Side-chain changes in a minibinder against an OmpR family regulator

The target is a DNA-binding response regulator of the OmpR family, from Actinomycetes.

Target sequence: MAAQRVLVAEDDPDIGLLIDFKLAQAGLDVITVADGAVVLDRARATEPDLFLLDVHLPGRSGLELCADLRQDPITRDKPIMLLSGGAHQWEIDEGLAAGANEYLVKPFSPAKLLEHVQNLLSAP

Starting binder sequence: SKAAIKLAKDFLNGKVSGKNDAEAYEKVLAFLKSFREAVAKIKSEKEQKAAYQRLKEIIANPN

Structure prediction before any mutation:
Amino acid sequence: MAAQRVLVAEDDPDIGLLIDFKLAQAGLDVITVADGAVVLDRARATEPDLFLLDVHLPGRSGLELCADLRQDPITRDKPIMLLSGGAHQWEIDEGLAAGANEYLVKPFSPAKLLEHVQNLLSAP
Amino acid sequence: SKAAIKLAKDFLNGKVSGKNDAEAYEKVLAFLKSFREAVAKIKSEKEQKAAYQRLKEIIANPN
């Protein structure tokens, strides 16, 4: 059985490594990109099972990417988790309204990140 | 360093207490930055990839 695949869009290389290490430790196939502009093309090429997107990305924001992914037949039904330093309720509500299933605030616990990722991957 | 690797292992494996989570987060990110900068000085791309893979394996091992 093939490992489930997560596309991570994060422009901070150290946060990207932290996420990669934690998710790979759990047996997930992790694809990382630092530029929001390449996310949709990479998603079509690799067909991830879940998207983990920083809200603030060069090229194309996590909010814009939510809209893009929801419009594309290949990706529209895939779970999306947003990652951000913004913790205000209106920021969270904006992310969910853009099409994200969950919103996680930095700094985060890697164990909590994994728990949320695994929950989304197991939901019907 | 050995102490930094241990902190990274503990943090990733959920062994850090809740009130120390933010401090551990910053320290682990600082360690990863130092590691990435050291790896960037390696001239061989093959050896760079091997270094990342070795660290990933070390951290994944709870012992």
């Amino acid at each position: 059985m093939a490992a489930q695949r997560v596309l991570v869009a994060e422009d901070d290389p150290d946060i990207g490594l932290l996420i990669d290490f934690k998710l790979a430790q759990a047996g997930l196939d992790v694809i990382t990109v630092a530029d929001g502009a390449v996310v949709l093309d990479r998603a079509r090429a690799t067909e991830p099972d879940l998207f983990l997107l920083d809200v603030h990305l060069p090229g194309r924001s996590g909010l814009e990417l939510c809209a893009d992914l929801r419009q594309d037949p290949i990706t529209r039904d895939k779970p999306i988790m947003l990652l951000s330093g913004g913790a205000h309720q209106w920021e969270i509500d904006e992310g969910l309204a853009a099409g994200a299933n969950e919103y996680l605030v930095k700094p985060f616990s890697p164990a909590k990140l994994l728990e949320h990722v695994q929950n989304l991957l197991s939901a019907p | 360093s050995k102490a930094a690797i241990k902190l990274a292992k503990d943090f990733l494996n959920g062994k850090v207490s809740g009130k120390n989570d933010a401090e551990a987060y910053e320290k682990v990110l600082a360690f990863l930055k130092s590691f990435r900068e050291a790896v960037a000085k390696i001239k061989s791309e093959k050896e760079q990839k091997a270094a990342y893979q070795r660290l990933k394996e070390i951290i994944a091992n709870p012992n």

All structures and shifts in binding described here are computed predictions, untested by experiment.

1. The L12K/I59T variant is predicted to be very harmful, and the starting design remains the incumbent. Binder L12, in helix 1, lies against target L18, K22 and P110, while I59, in helix 3, meets target F21. The variant cannot be placed reliably. Both changes put polar groups at largely nonpolar contacts, and the new lysine may also repel target K22.

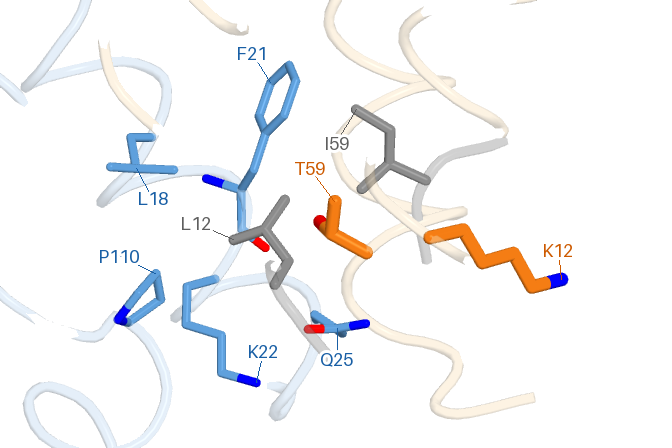
L12K/I59T laid onto the starting pose near target L18, F21, K22 and P110, with old side chains gray, new ones orange and target residues blue. Here and below, any dashes link polar atoms that lie close in one sampled model; a bond that most other predictions lack is treated as absent in the text.

2. K56R/A60E, in helix 3, is predicted to be harmless but no real gain, and is not kept. Arginine preserves lysine's salt bridge to target D20 and its contact with F21, though not with A24. Glutamate settles against target Q25, which alanine only grazes, to no evident benefit.

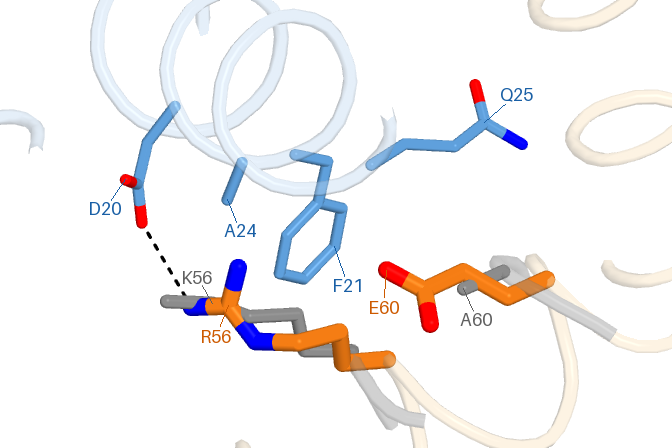
K56R/A60E with target D20, F21, A24 and Q25.

3. L12I/L32F is predicted to boost binding and becomes the incumbent. Binder I12 keeps the backbone hydrogen bond to target K22 but loses P110. In helix 2, F32 adds target D14 to leucine's contacts with L17, L18 and F21, while binder K33 trades packing against D14 for a backbone hydrogen bond. The larger ring plausibly covers this hydrophobic patch better, although the two changes are not separated.

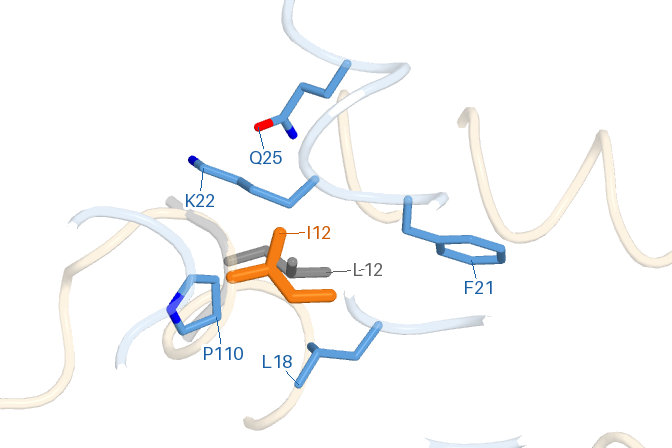
L12I with target L18, F21, K22 and P110.

4. F32L/S34G/I59T is predicted to diminish binding. Leucine at binder position 32 reaches only target L18, the K33 hydrogen bond disappears, and T59 merely brushes target F21. Thinner hydrophobic packing is a likely cause. Binder position 34 has no lasting contact either way, but glycine could loosen helix 2.

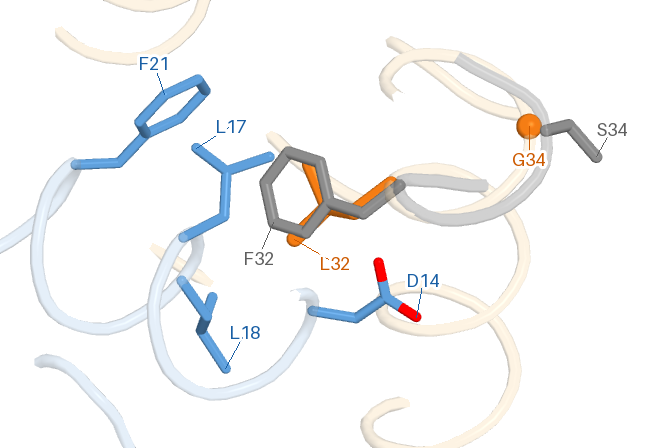
F32L/S34G with target D14, L17, L18 and F21.

5. For F32Q/R36E/I59V, a large loss of binding is predicted, and no dependable bound arrangement emerges. In the incumbent, binder R36 of helix 2 forms a salt bridge with target D14 and rests on P13 and L17. Glutamate would set like charges together, while glutamine removes the neighboring aromatic ring and valine shortens a side chain facing target F21.

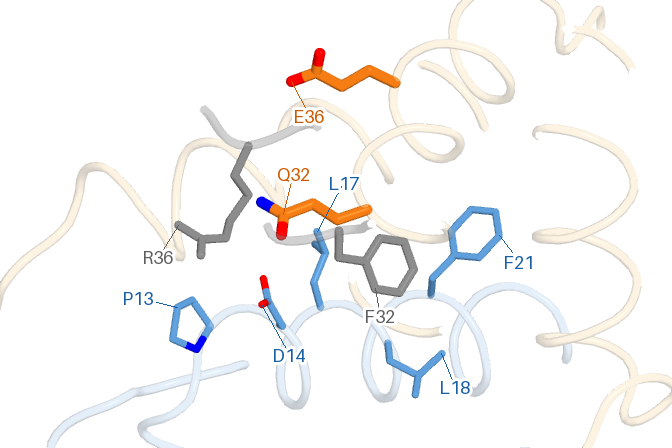
F32Q/R36E with target P13, D14, L17, L18 and F21.

6. F11Q/L29I is predicted to be strongly harmful. Binder F11, in helix 1, covers target L18 and P110, whereas glutamine scarcely reaches P110; binder I12 also loses L18. In helix 2, I29 retains leucine's target partners D14, I15 and L18. The contacts point toward position 11, though a β-branched residue at 29 may carry its own cost.

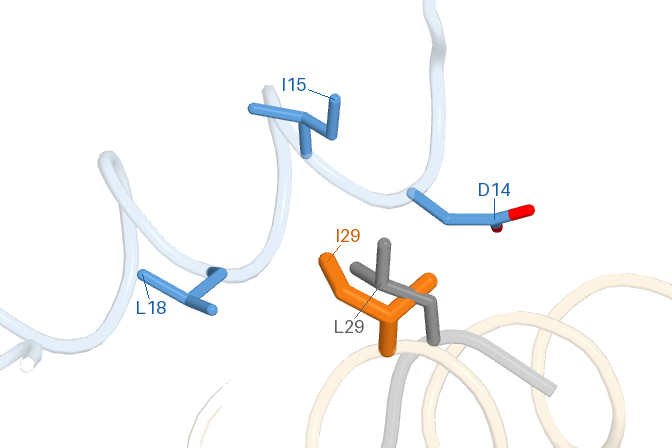
L29I with target D14, I15 and L18.

7. Binding is predicted to diminish with F32V/L55M. Valine holds target D14 and L17 but gives up L18 and F21, and binder F11 and Y25 lose L18 as well. Methionine in helix 3 still meets target F21, now joined by binder F35. The small valine seems unable to span the patch that phenylalanine covers.

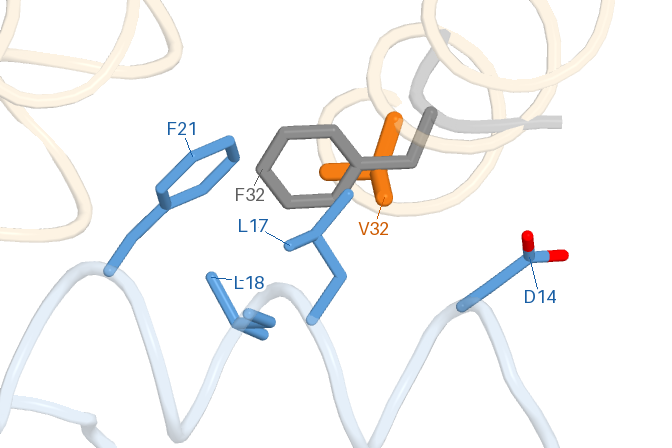
F32V with target D14, L17, L18 and F21.

8. F11K/L55M/A60P is predicted to diminish binding sharply. Lysine makes no persistent contact where phenylalanine meets target L18 and P110, and binder I12 again loses L18. Binder M55 and P60 contact the target much as their predecessors do. A charge probably suits the nonpolar site at 11 poorly, and proline may also disturb the end of helix 3.

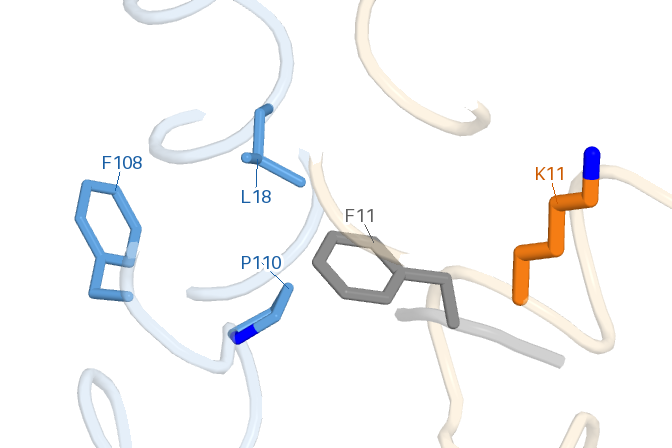
F11K with target L18, F108 and P110.

9. The F11V/K56G variant is predicted to be harmful. Valine keeps target P110 but falls short of L18. Glycine forfeits the salt bridge to target D20 and most of the contact with F21. Both changes shrink interface side chains, and either could account for the loss.

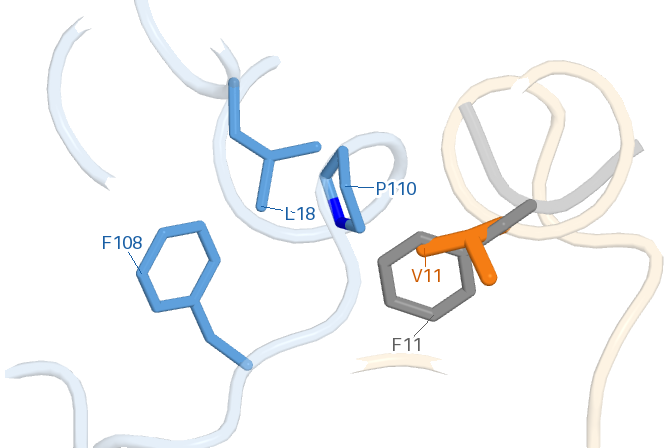
F11V with target L18, F108 and P110.

10. L29R/L55I is predicted to diminish binding. Arginine finds a salt bridge with target D12 and stays on I15, but leaves D14 and L18. Binder I55 still touches target F21. The new ion pair apparently does not repay the lost packing, although the isoleucine may contribute to the decline.

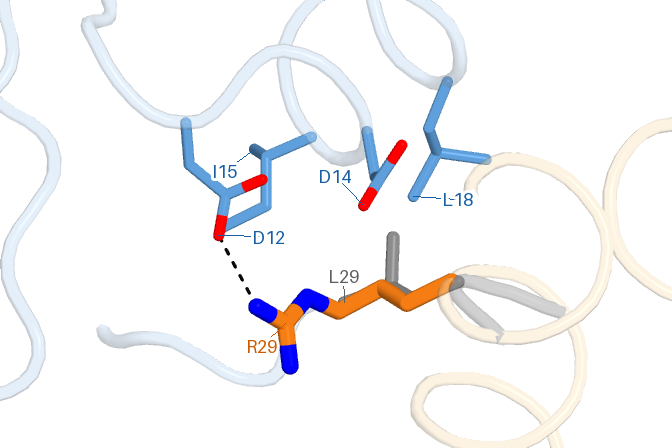
L29R with target D12, D14, I15 and L18.

11. Together, N13S/L29I/R36Y are predicted to be very harmful. In helix 1, serine loses the hydrogen bond that binder N13 makes to target Q25. Tyrosine remains on target P13, without arginine's L17 contact or D14 salt bridge. Binder I29 keeps the same partners, so the two lost polar links offer the most visible explanation.

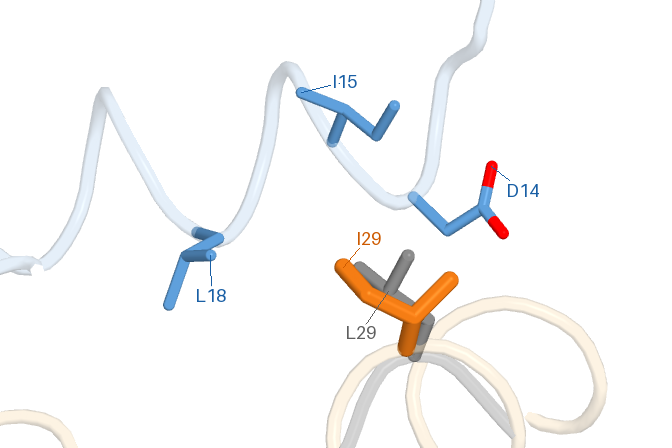
L29I with target D14, I15 and L18.

12. A steep fall in binding is predicted for F11M/Y52L. Methionine still meets target L18 and P110, and L52, in binder helix 3, keeps tyrosine's contact with target L17 while adding F21. Binder A60 even gains a backbone hydrogen bond to target Q25. The contacts do not explain this result.

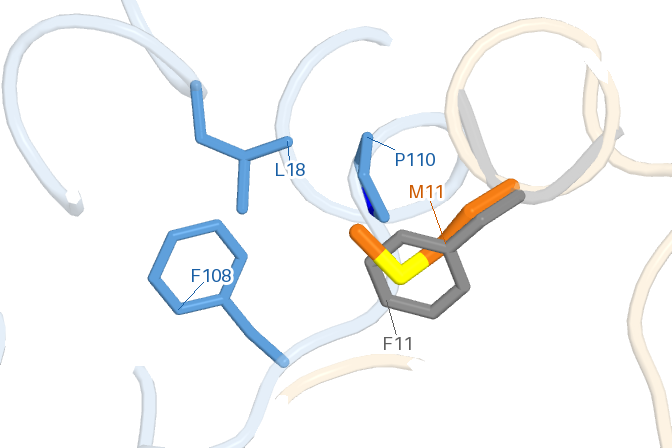
F11M with target L18, F108 and P110.

13. I12T/K56I/A60V is predicted to diminish binding greatly. Threonine retains the backbone hydrogen bond to target K22 but loses L18, and I56 stays on target F21 with no charge to offer D20. Binder V60 gains packing and a backbone hydrogen bond at target Q25, which seem too little to offset those losses.

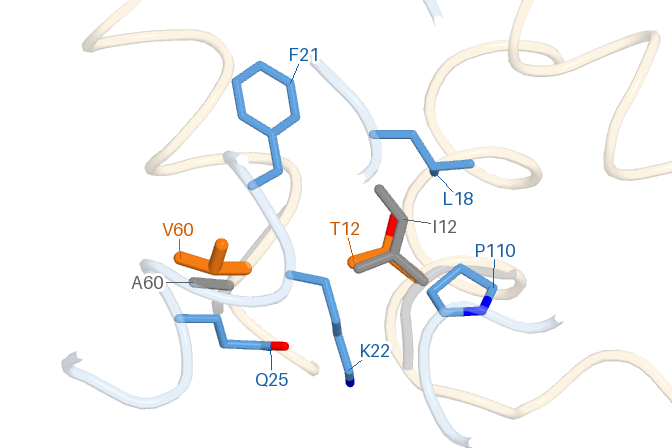
I12T/A60V with target L18, F21, K22 and Q25.

14. I12L/F32L/A60S, which restores two starting leucines, is predicted to be harmful. Binder position 12 keeps its partners, and S60 gains packing and a backbone hydrogen bond at target Q25. Binder L32, however, touches only target L18, and the bond from binder K33 to target D14 is lost. This echoes variant 4 and supports the inference that the ring at 32 matters.

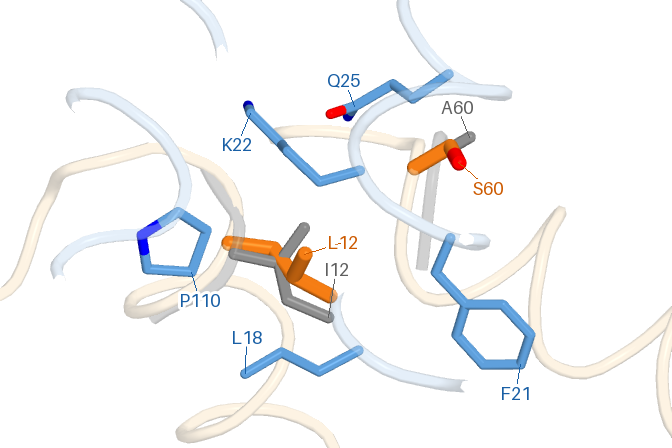
I12L/A60S with target L18, F21, K22 and Q25.

15. With N13E/R36W, binding is predicted to diminish. Glutamate loses the hydrogen bond to target Q25. Tryptophan lies across target P13, D14 and L17 and hydrogen-bonds to the P13 backbone, but cannot form arginine's salt bridge. Added contacts, including a hydrogen bond from binder Y52 to target D20, appear not to replace the original polar pairings.

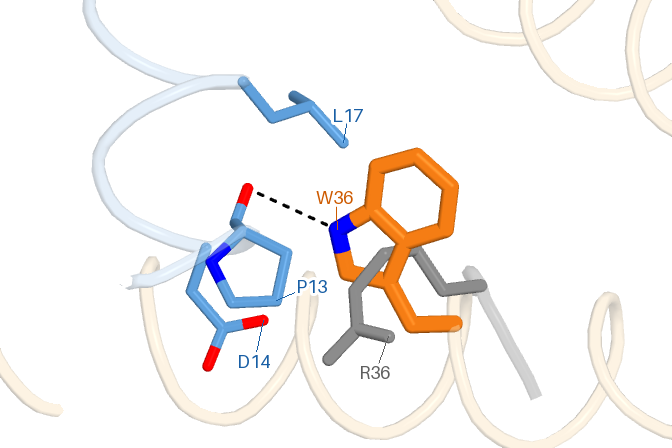
R36W with target P13, D14 and L17.

16. L29F/R36E is predicted to be severely harmful, and the variant has no trustworthy placement on the target. As in variant 5, glutamate would face target D14 with a like charge. Phenylalanine may also crowd the space that leucine fills among target D14, I15 and L18.

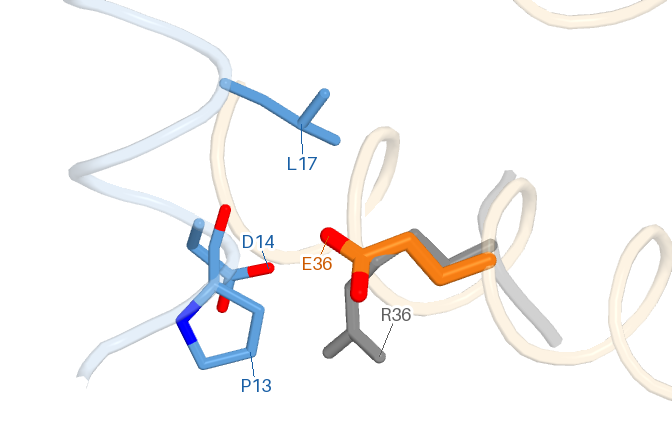
R36E with target P13, D14 and L17.

17. F11L/D21L/I59V is predicted to be helpful and becomes the incumbent. Binder D21, in helix 2, has no stable target contact, whereas leucine there reaches target loop residues F108 and S109. Binder L11 preserves the contacts with target L18 and P110, and V59 the one with target F21. Binder I12 shifts its packing from target K22 to F21, and A60 gains packing and a backbone hydrogen bond at target Q25. Wider coverage of the loop is a plausible source of the gain, though no change is tested alone.

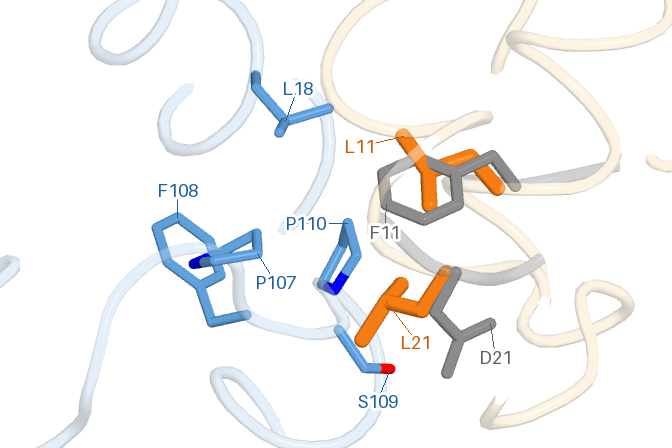
F11L/D21L with target L18, P107, F108, S109 and P110.

The best design carries F11L/L12I/D21L/L32F/I59V. It is predicted to bind far better than the starting design, and its interface is modelled with confidence.

Final binder sequence: SKAAIKLAKDLINGKVSGKNLAEAYEKVLAFFKSFREAVAKIKSEKEQKAAYQRLKEIVANPN

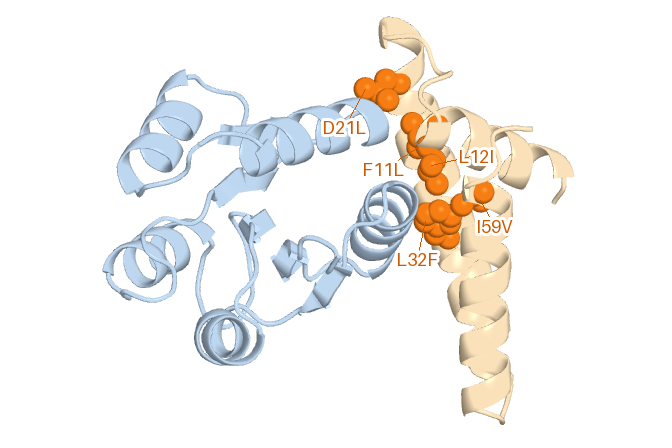
The whole final complex, with the target pale blue, the binder pale orange and side chains that differ from the start as orange spheres.

The predictions favor broad hydrophobic coverage of target L17, L18 and F21, extended onto the loop from P107 to P110. On the binder, this means phenylalanine at 32, leucine at 29, leucine or phenylalanine at 11, isoleucine or leucine at 12, and valine or isoleucine at 59. Leucine at binder position 21 joins Y25 against the loop, while binder Y52 and L55 stay on target L17 and F21. Around this core, the favored designs pair binder R36 with target D14, lysine or arginine at binder 56 with target D20, and binder N13 with target Q25.

The predictions disfavor polar or charged side chains at binder positions 11, 12, 29, 32 and 59, smaller residues at 32, and loss of either positive charge, especially reversal at 36. Extra contacts at the rim do not reliably compensate, and even nonpolar replacements such as F11M/Y52L can fare badly. Because every variant combines changes, these preferences for individual positions remain inferences.